Swaps in a minibinder against segregation and condensation protein B

The target was bacterial segregation and condensation protein B, part of a complex that organizes the chromosome. Its binding site was broad and mostly helical, taking in short strands and loops and mixing hydrophobic with charged side chains.

Target sequence: MMDLRRIIEAVLFSSPKPVKLKTLFRRLDGYKDDDIKQALREVTEEYRNSDRPIEIVPVSGGYQMRTKVEYREWVKRFIKERNPGLTRPMLEALSLIAYKQPITKREIDTLRGVDSTRVIRQLIEKRLIEMAGRTEDVGKPMAFRTTDAFLEAYGLKDIEDLPTLKEIKELEK

Starting binder, 82 residues: DLDPYFNEADRLFKEGIEIAELSPNPDELIKRVARMGFRFYVLVVLKRIEYGSGKKLRKSIIKVYKILKKKILNFIKEYGPQ

Here is the predicted structure of the unmutated complex.
């Protein structure tokens, strides 16, 4: 029989989510629950006592492999997700644009009560909003909308995945 | 003054991101925390539109903050090391 420690190690390595003990008991049906528990303790200790950059930690009723904290700055360089370090003004403006798009700078300024020139520029630089064309209003001002990069950053399939104003008001009740 | 609530929200989002960065699926968890932060500010914006300024706005923002705090603390508990 294969070493249960190596089986558990492989399962934790391949799992994108924490693995609950119940899942291990159910899926490793050729092994006793007590043997699974003991092997998990042993492999956890093996990682704790090693100079490897990985540890096995208990979280909310399960176990996961995690990178040790001292390697954070190195692993951050490889994380694909670049969003966000948005300031409060940027998040406020982004929220207005997401819900009221297409929307002009003047409309954003009116709702925010402050000049939004810098914040709009910063959101464009981060590729979260883009120009959406000119409106029919006097002066034909430029309107703004969210981008596909915005959808990706917030894990949305499309703009319709945002909660409606009715759904948000219901959360208050 | 609402700054303490916004500062604490920012701190909790940062903690959530730091937990996500060391997780086995950091991109997905970072997106989840980012979505919580975005929804928080959507609610804040909607309350500013509804109430403008004053005591009603302040109370509403604190209520929104409490909802956010519960959600992000649950994330931290679920995905953070025990």
């Amino acid at each position: 029989m294969m070493d249960l420690r190596r089986i558990i190690e492989a399962v934790l390595f391949s799992s994108p989510k924490p693995v609950k003990l119940k899942t291990l008991f159910r899926r490793l049906d050729g092994y006793k629950d007590d043997d699974i528990k003991q092997a998990l303790r042993e492999v956890t200790e093996e990682y704790r006592n090693s100079d490897r950059p990985i540890e096995i930690v208990p979280v909310s009723g399960g176990y996961q492999m995690r990178t040790k904290v001292e390697y954070r700055e190195w692993v951050k360089r490889f994380i694909k997700e670049r969003n966000p370090g948005l300031t409060r003004p940027m998040l406020e403006a982004l929220s207005l644009i997401a819900y009221k798009q297409p929307i002009t700078k003047r409309e954003i300024d009116t709702l925010r009560g402050v000049d939004s020139t810098r914040v709009i520029r910063q959101l464009i630089e981060k590729r979260l909003i883009e120009m959406a064309g000119r409106t029919e209003d006097v002066g034909k001002p430029m309107a703004f909308r969210t981008t596909d990069a915005f959808l990706e950053a917030y894990g949305l399939k499309d703009i319709e995945d945002l909660p409606t104003l009715k759904e948000i008001k219901e959360l208050e009740k | 003054d609402l700054d303490p609530y916004f500062n604490e929200a920012d701190r909790l989002f940062k903690e959530g991101i730091e937990i996500a960065e060391l997780s086995p699926n950091p991109d997905e968890l970072i997106k989840r925390v980012a979505r919580m932060g975005f929804r928080f500010y959507v609610l804040v914006v909607l309350k500013r539109i509804e109430y403008g300024s004053g005591k009603k706005l302040r109370k509403s923002i604190i209520k929104v903050y409490k909802i956010l705090k519960k959600k992000i603390l649950n994330f931290i508990k679920e995905y953070g090391p025990q």

All structures and binding changes were computed from predicted interfaces, and none was measured. Each candidate was made from and compared with the template, meaning the best design so far, initially the starting binder. Swaps were carried forward only where stated.

1. Phe38Thr/Leu46Tyr altered binder helix 2, where Phe38 lay against target Leu94, Ser95, Phe150 and Tyr154, and Leu46 against target Leu165 and Ile168. Predicted affinity was lower than the template's. Tyr46 kept both partners, but Thr38 reached only Tyr154. Threonine may have underfilled the hydrophobic patch, although neither swap was tested alone.

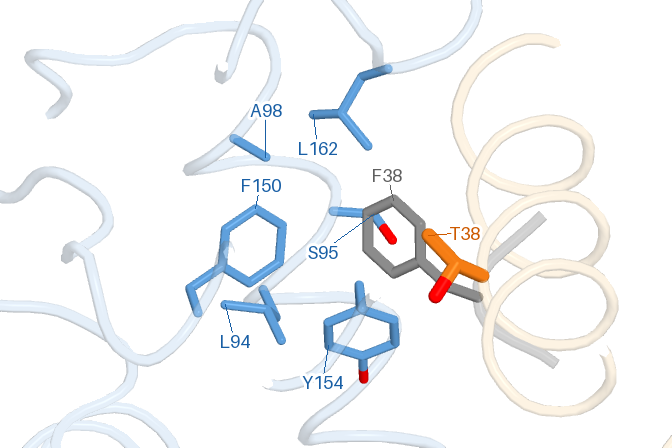
Phe38Thr, with the old side chain gray, the new one orange, and target residues including Leu94, Phe150 and Tyr154 blue. In every panel, a dashed line is a polar contact in that particular model; the description keeps to bonds found in a majority of the models.

2. Lys31Met/Tyr41Leu replaced helix 2 residues that touched target Glu81 (Lys31) and target Arg88 and Leu91 (Tyr41). Introducing the pair greatly decreased predicted affinity. No reliable bound arrangement emerged, so contacts could not explain the loss.

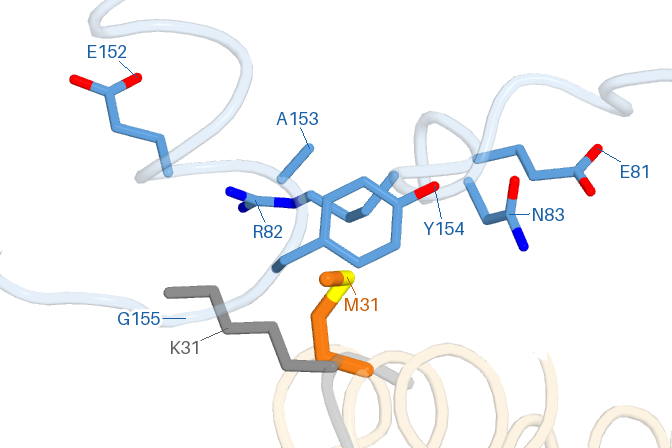
Lys31Met near target Glu81, Glu152 and Tyr154.

3. Val42Met/Arg48Ala enlarged a helix 2 valine resting on target Ser95 and Tyr99 and removed the arginine paired with target Glu92. The candidate was classified as affinity-reducing in the prediction. Its placement was uncertain, with crowding at binder position 42 and the missing salt bridge both plausible causes.

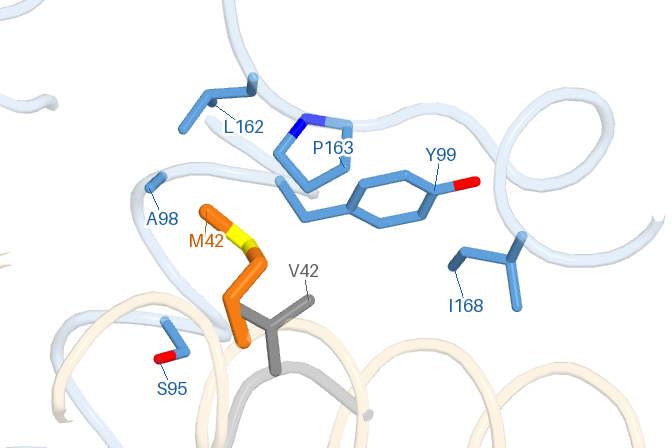
Val42Met near target Ser95, Tyr99 and Pro163.

4. Asp27Met/Tyr41Lys changed a helix 2 aspartate that hydrogen-bonded to the backbone of target Lys80 and Glu81, along with the tyrosine beside target Arg88 and Leu91. The swaps weakened modelled binding. The binder could not be positioned reliably. Lysine may have repelled Arg88, but its effect was not isolated.

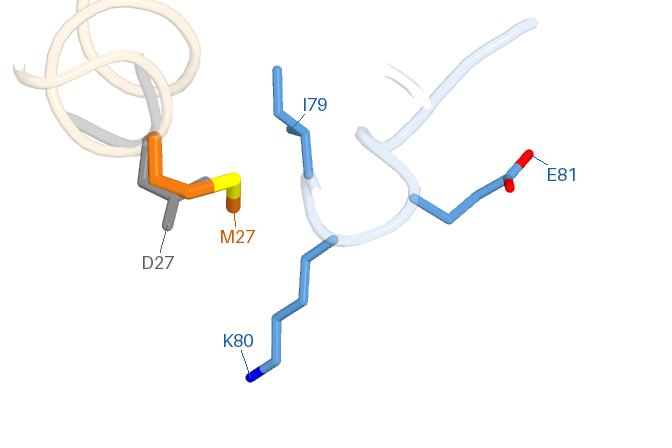
Asp27Met near target Ile79, Lys80 and Glu81.

5. Ile19Tyr/Tyr79Met altered residues in helices 1 and 3, each with a backbone hydrogen bond to target Arg66. Predicted affinity was similar to the template's. Tyr19 only grazed Arg66, while Met79 kept its bond, probably because a main-chain contact depends little on the side chain.

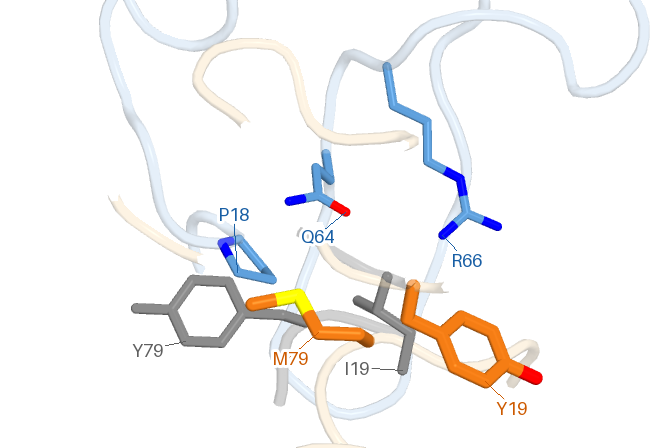
Tyr79Met and Ile19Tyr near target Pro18, Gln64 and Arg66.

6. Ile67Val/Glu78Arg changed helix 3, where Ile67 brushed target Leu171 and Glu78 brushed target Val59 and Ser60. Introducing them left computed affinity about unchanged. Val67 had no persistent contact and Arg78 remained marginal, suggesting that both positions contributed little.

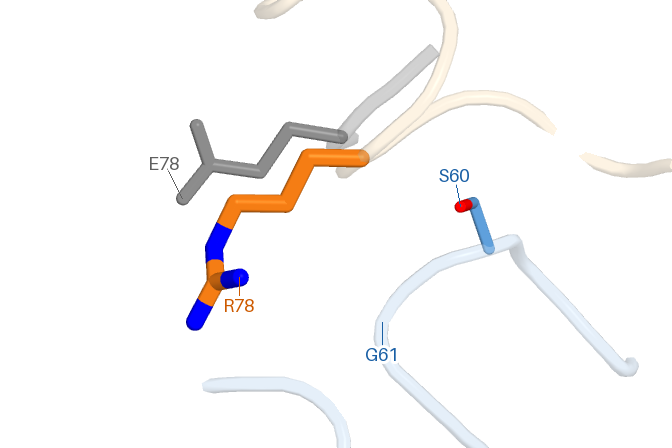
Glu78Arg near target Ser60 and Gly61.

7. Arg39Asn/Pro81Lys replaced a helix 2 arginine that skimmed target Pro163 and a tail proline lying against target Val57 and Arg66. The prediction classed the candidate as affinity-neutral. Asn39 made no steady contact, while Lys81 kept Val57 and formed a salt bridge with target Glu55. Small gains and losses may have cancelled.

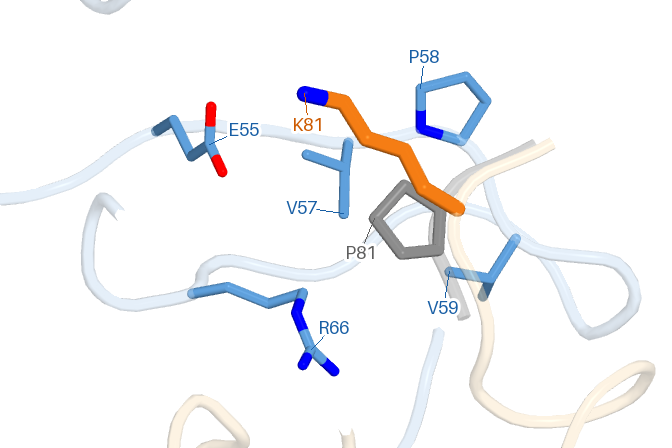
Pro81Lys near target Glu55, Val57 and Arg66.

8. Leu22Gly/Ser23Tyr altered the end of helix 1 and the following loop. Leu22 contacted target Thr67, Val69 and Arg72, and Ser23 hydrogen-bonded to target Arg66. The swaps left predicted binding essentially unchanged. Gly22 retained only a backbone bond to Thr67, while Tyr23 settled against target Pro18 and Gln64, perhaps offsetting the lost packing.

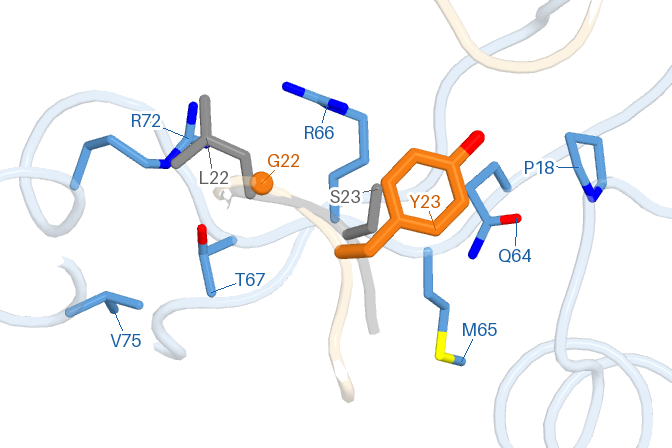
Leu22Gly and Ser23Tyr near target Pro18, Gln64, Thr67 and Arg72.

9. Val42Asp put a carboxylate in helix 2 where valine had met target Ser95 and Tyr99. Predicted affinity was far lower than the template's, and no dependable complex was obtained. Burying a charge in largely nonpolar surroundings was the likely cost. Together with candidate 3, this suggested a need for a compact hydrophobic residue.

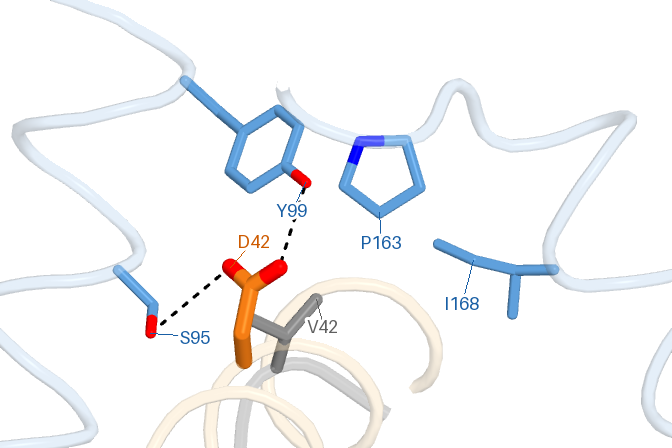
Val42Asp near target Ser95, Tyr99, Pro163 and Ile168.

10. Glu21Leu replaced a helix 1 glutamate that formed a salt bridge with target Arg72 and touched target Lys76 and Ile79. Introducing it made little difference to expected affinity. Leu21 lay against all three, and binder Glu18 took up a salt bridge with Arg72, which may have compensated.

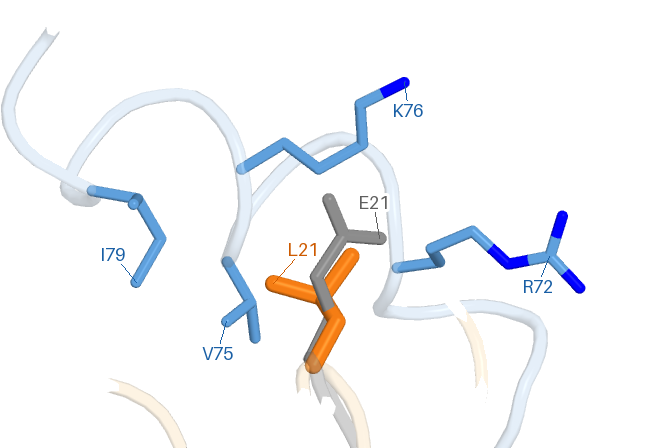
Glu21Leu near target Arg72, Lys76 and Ile79.

11. Asp10Trp/Lys31Leu removed a helix 1 aspartate paired with target Arg88 and the helix 2 lysine beside target Glu81. The candidate was computed to be affinity-reducing. Its bound position was unresolved, and the loss of either charge could have contributed.

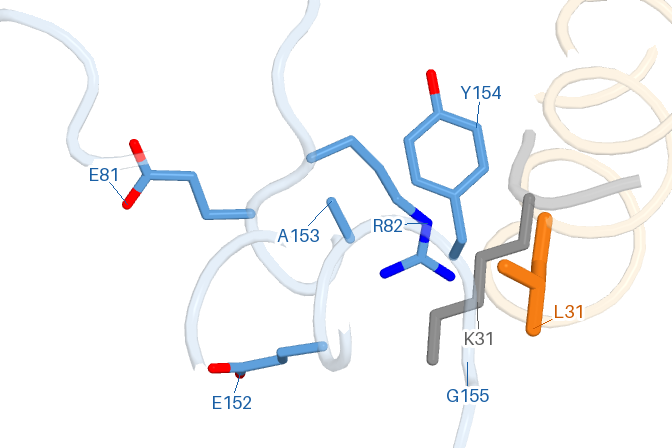
Lys31Leu near target Glu81, Glu152 and Tyr154.

12. Leu22Asn/Tyr41Phe changed the leucine on target Thr67, Val69 and Arg72 and removed the hydroxyl from the tyrosine on target Arg88 and Leu91. The swaps sharply weakened predicted binding, leaving no trustworthy arrangement to inspect. Glycine had been tolerated at binder position 22, whereas every candidate lacking Tyr41 fared worse. That pattern pointed toward the tyrosine without excluding a penalty specific to asparagine.

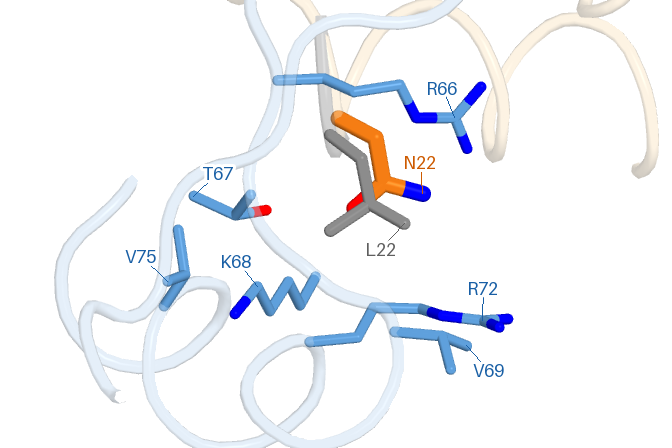
Leu22Asn near target Thr67, Val69 and Arg72.

13. Phe6Asp/Asp27Trp replaced a helix 1 ring resting on target Arg88 and the aspartate bonded to the backbone of target Lys80 and Glu81. The predicted effect was affinity-reducing. Without a reliable complex the cause remained open, although this candidate, like candidate 4, gave up the carboxylate of binder Asp27.

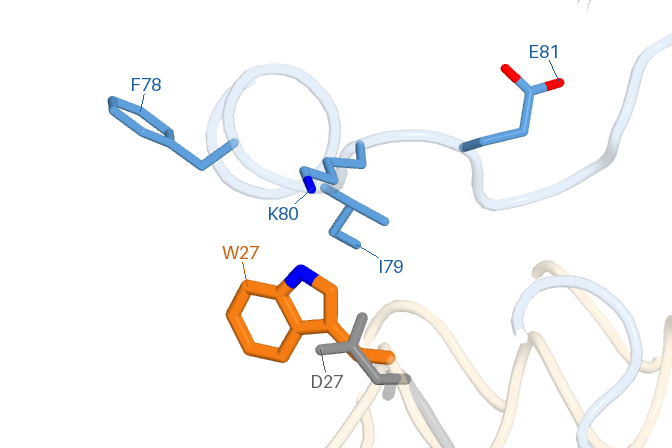
Asp27Trp near target Ile79, Lys80 and Glu81.

14. Ser23Gln lengthened the loop residue that hydrogen-bonded to target Arg66. The swap left modelled binding about the same. Gln23 bonded to target Gln64 instead, suggesting, as Tyr23 had, that this position could trade partners at little cost.

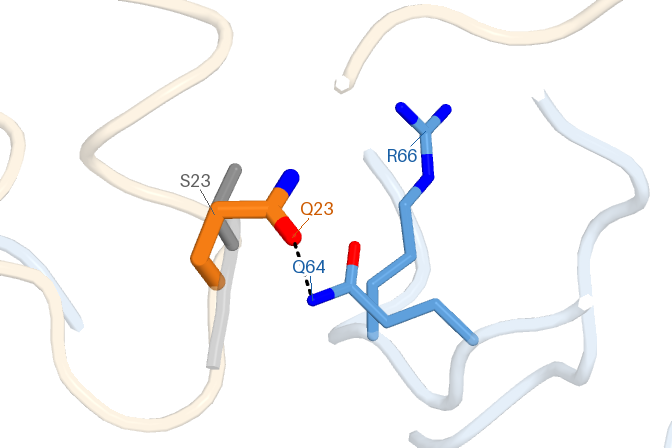
Ser23Gln near target Gln64 and Arg66.

15. Ile30Asn placed a polar residue where helix 2 met target Ile79. Predicted affinity was similar to the template's. Asn30 made only glancing contact with target Ile79 and Arg82, so the original hydrophobic contact was probably dispensable.

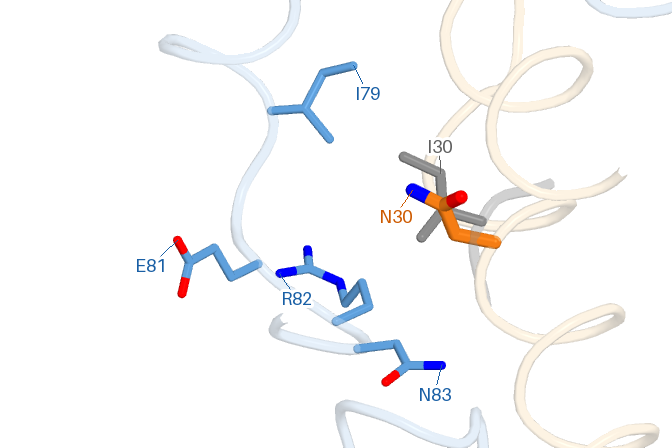
Ile30Asn near target Ile79, Glu81 and Arg82.

16. Leu46Ile moved the branch point of the helix 2 side chain lying on target Leu165 and Ile168. Introducing it increased predicted affinity, and the candidate became the template. Ile46 kept both partners and added target Tyr99, which binder Val42 no longer contacted. Binder Lys31 and Arg35 also gained packing against target Tyr154. Isoleucine's shape may have seated the helix better on this hydrophobic surface.

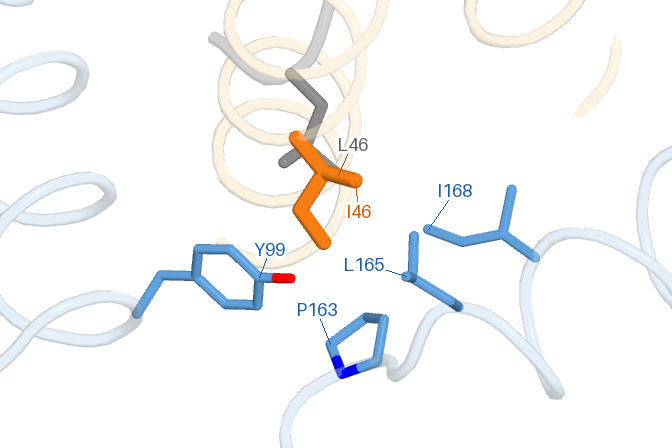
Leu46Ile near target Tyr99, Leu165 and Ile168.

17. Asp3Glu/Lys47Leu altered two salt bridges, from helix 1 to target Arg88 and from helix 2 to target Glu172, respectively. The candidate was predicted to be affinity-enhancing and became the template. Glu3 kept its bridge, Leu47 lay against target Ile168, and binder Ile46 gained target Pro163 and Thr164. Broader nonpolar contact may have outweighed the lost ion pair, but the two swaps were not separated.

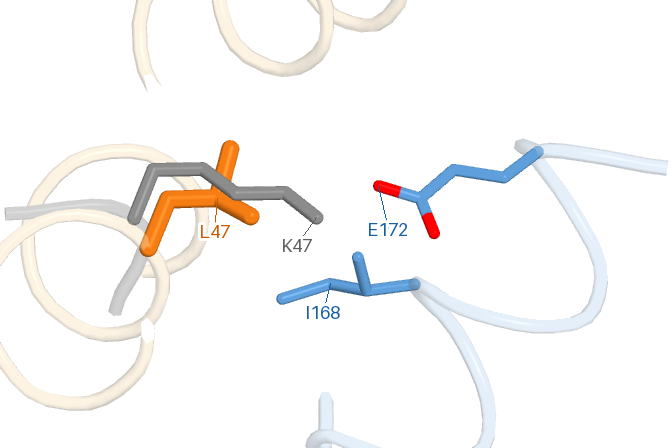
Lys47Leu near target Ile168 and Glu172.

18. Arg35Met/Glu78Arg replaced a helix 2 arginine that lay on target Tyr154 and hydrogen-bonded to its backbone, and a helix 3 glutamate that grazed target Pro18, Val59 and Ser60. The swaps weakened predicted binding. Met35 kept the packing but lost the bond, and Arg78 stayed peripheral. Because Glu78Arg had been tolerated in candidate 6, the missing hydrogen bond was the likelier cause, though an unproven one.

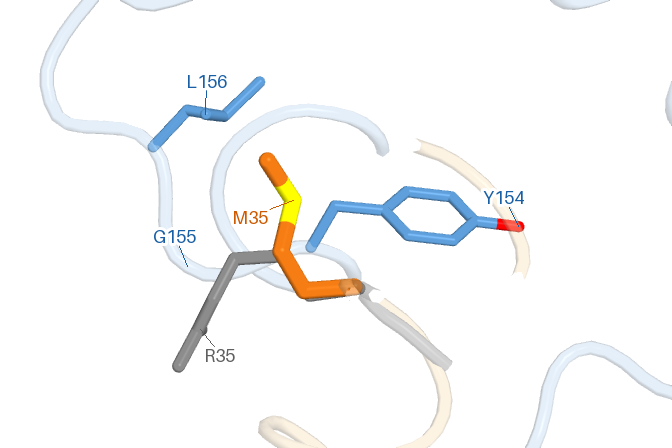
Arg35Met near target Tyr154, Gly155 and Leu156.

The best design was candidate 17, which carried Asp3Glu/Leu46Ile/Lys47Leu. It was predicted to bind far better than the starting binder, with a confidently modelled interface.

Final sequence: DLEPYFNEADRLFKEGIEIAELSPNPDELIKRVARMGFRFYVLVVILRIEYGSGKKLRKSIIKVYKILKKKILNFIKEYGPQ

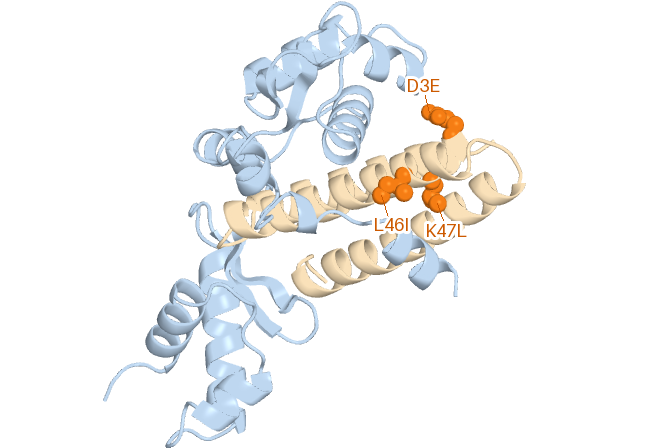
The whole final complex, with the target pale blue, the binder pale orange and side chains that differ from the start as orange spheres.

Overall, the predictions favored a binder whose helix 2 presented a closely fitting hydrophobic face. Single swaps gave the clearest support, for compact, nonpolar Val42 against target Ser95 and Pro163, and for isoleucine over leucine at binder position 46, against target Tyr99, Leu165 and Ile168. Paired swaps less directly favored aromatic Phe38 against target Phe150 and Tyr154, Tyr41 against target Arg88 and Leu91, and nonpolar Leu47 against target Ile168.

Around that face, the favored design kept polar anchors: acidic binder residues 3 and 10 for target Arg88, and binder Asp27, Lys31 and Arg35 for hydrogen bonds to the target backbone. Binder positions 19, 21, 23, 30, 39, 67, 79 and 81 tolerated the swaps tried, with no predicted gain. The predictions argued most directly against a negative charge at binder position 42. They also disfavored combinations that enlarged that residue while removing Arg48, replaced Phe38 or Tyr41, or exchanged the polar anchors for hydrophobic side chains.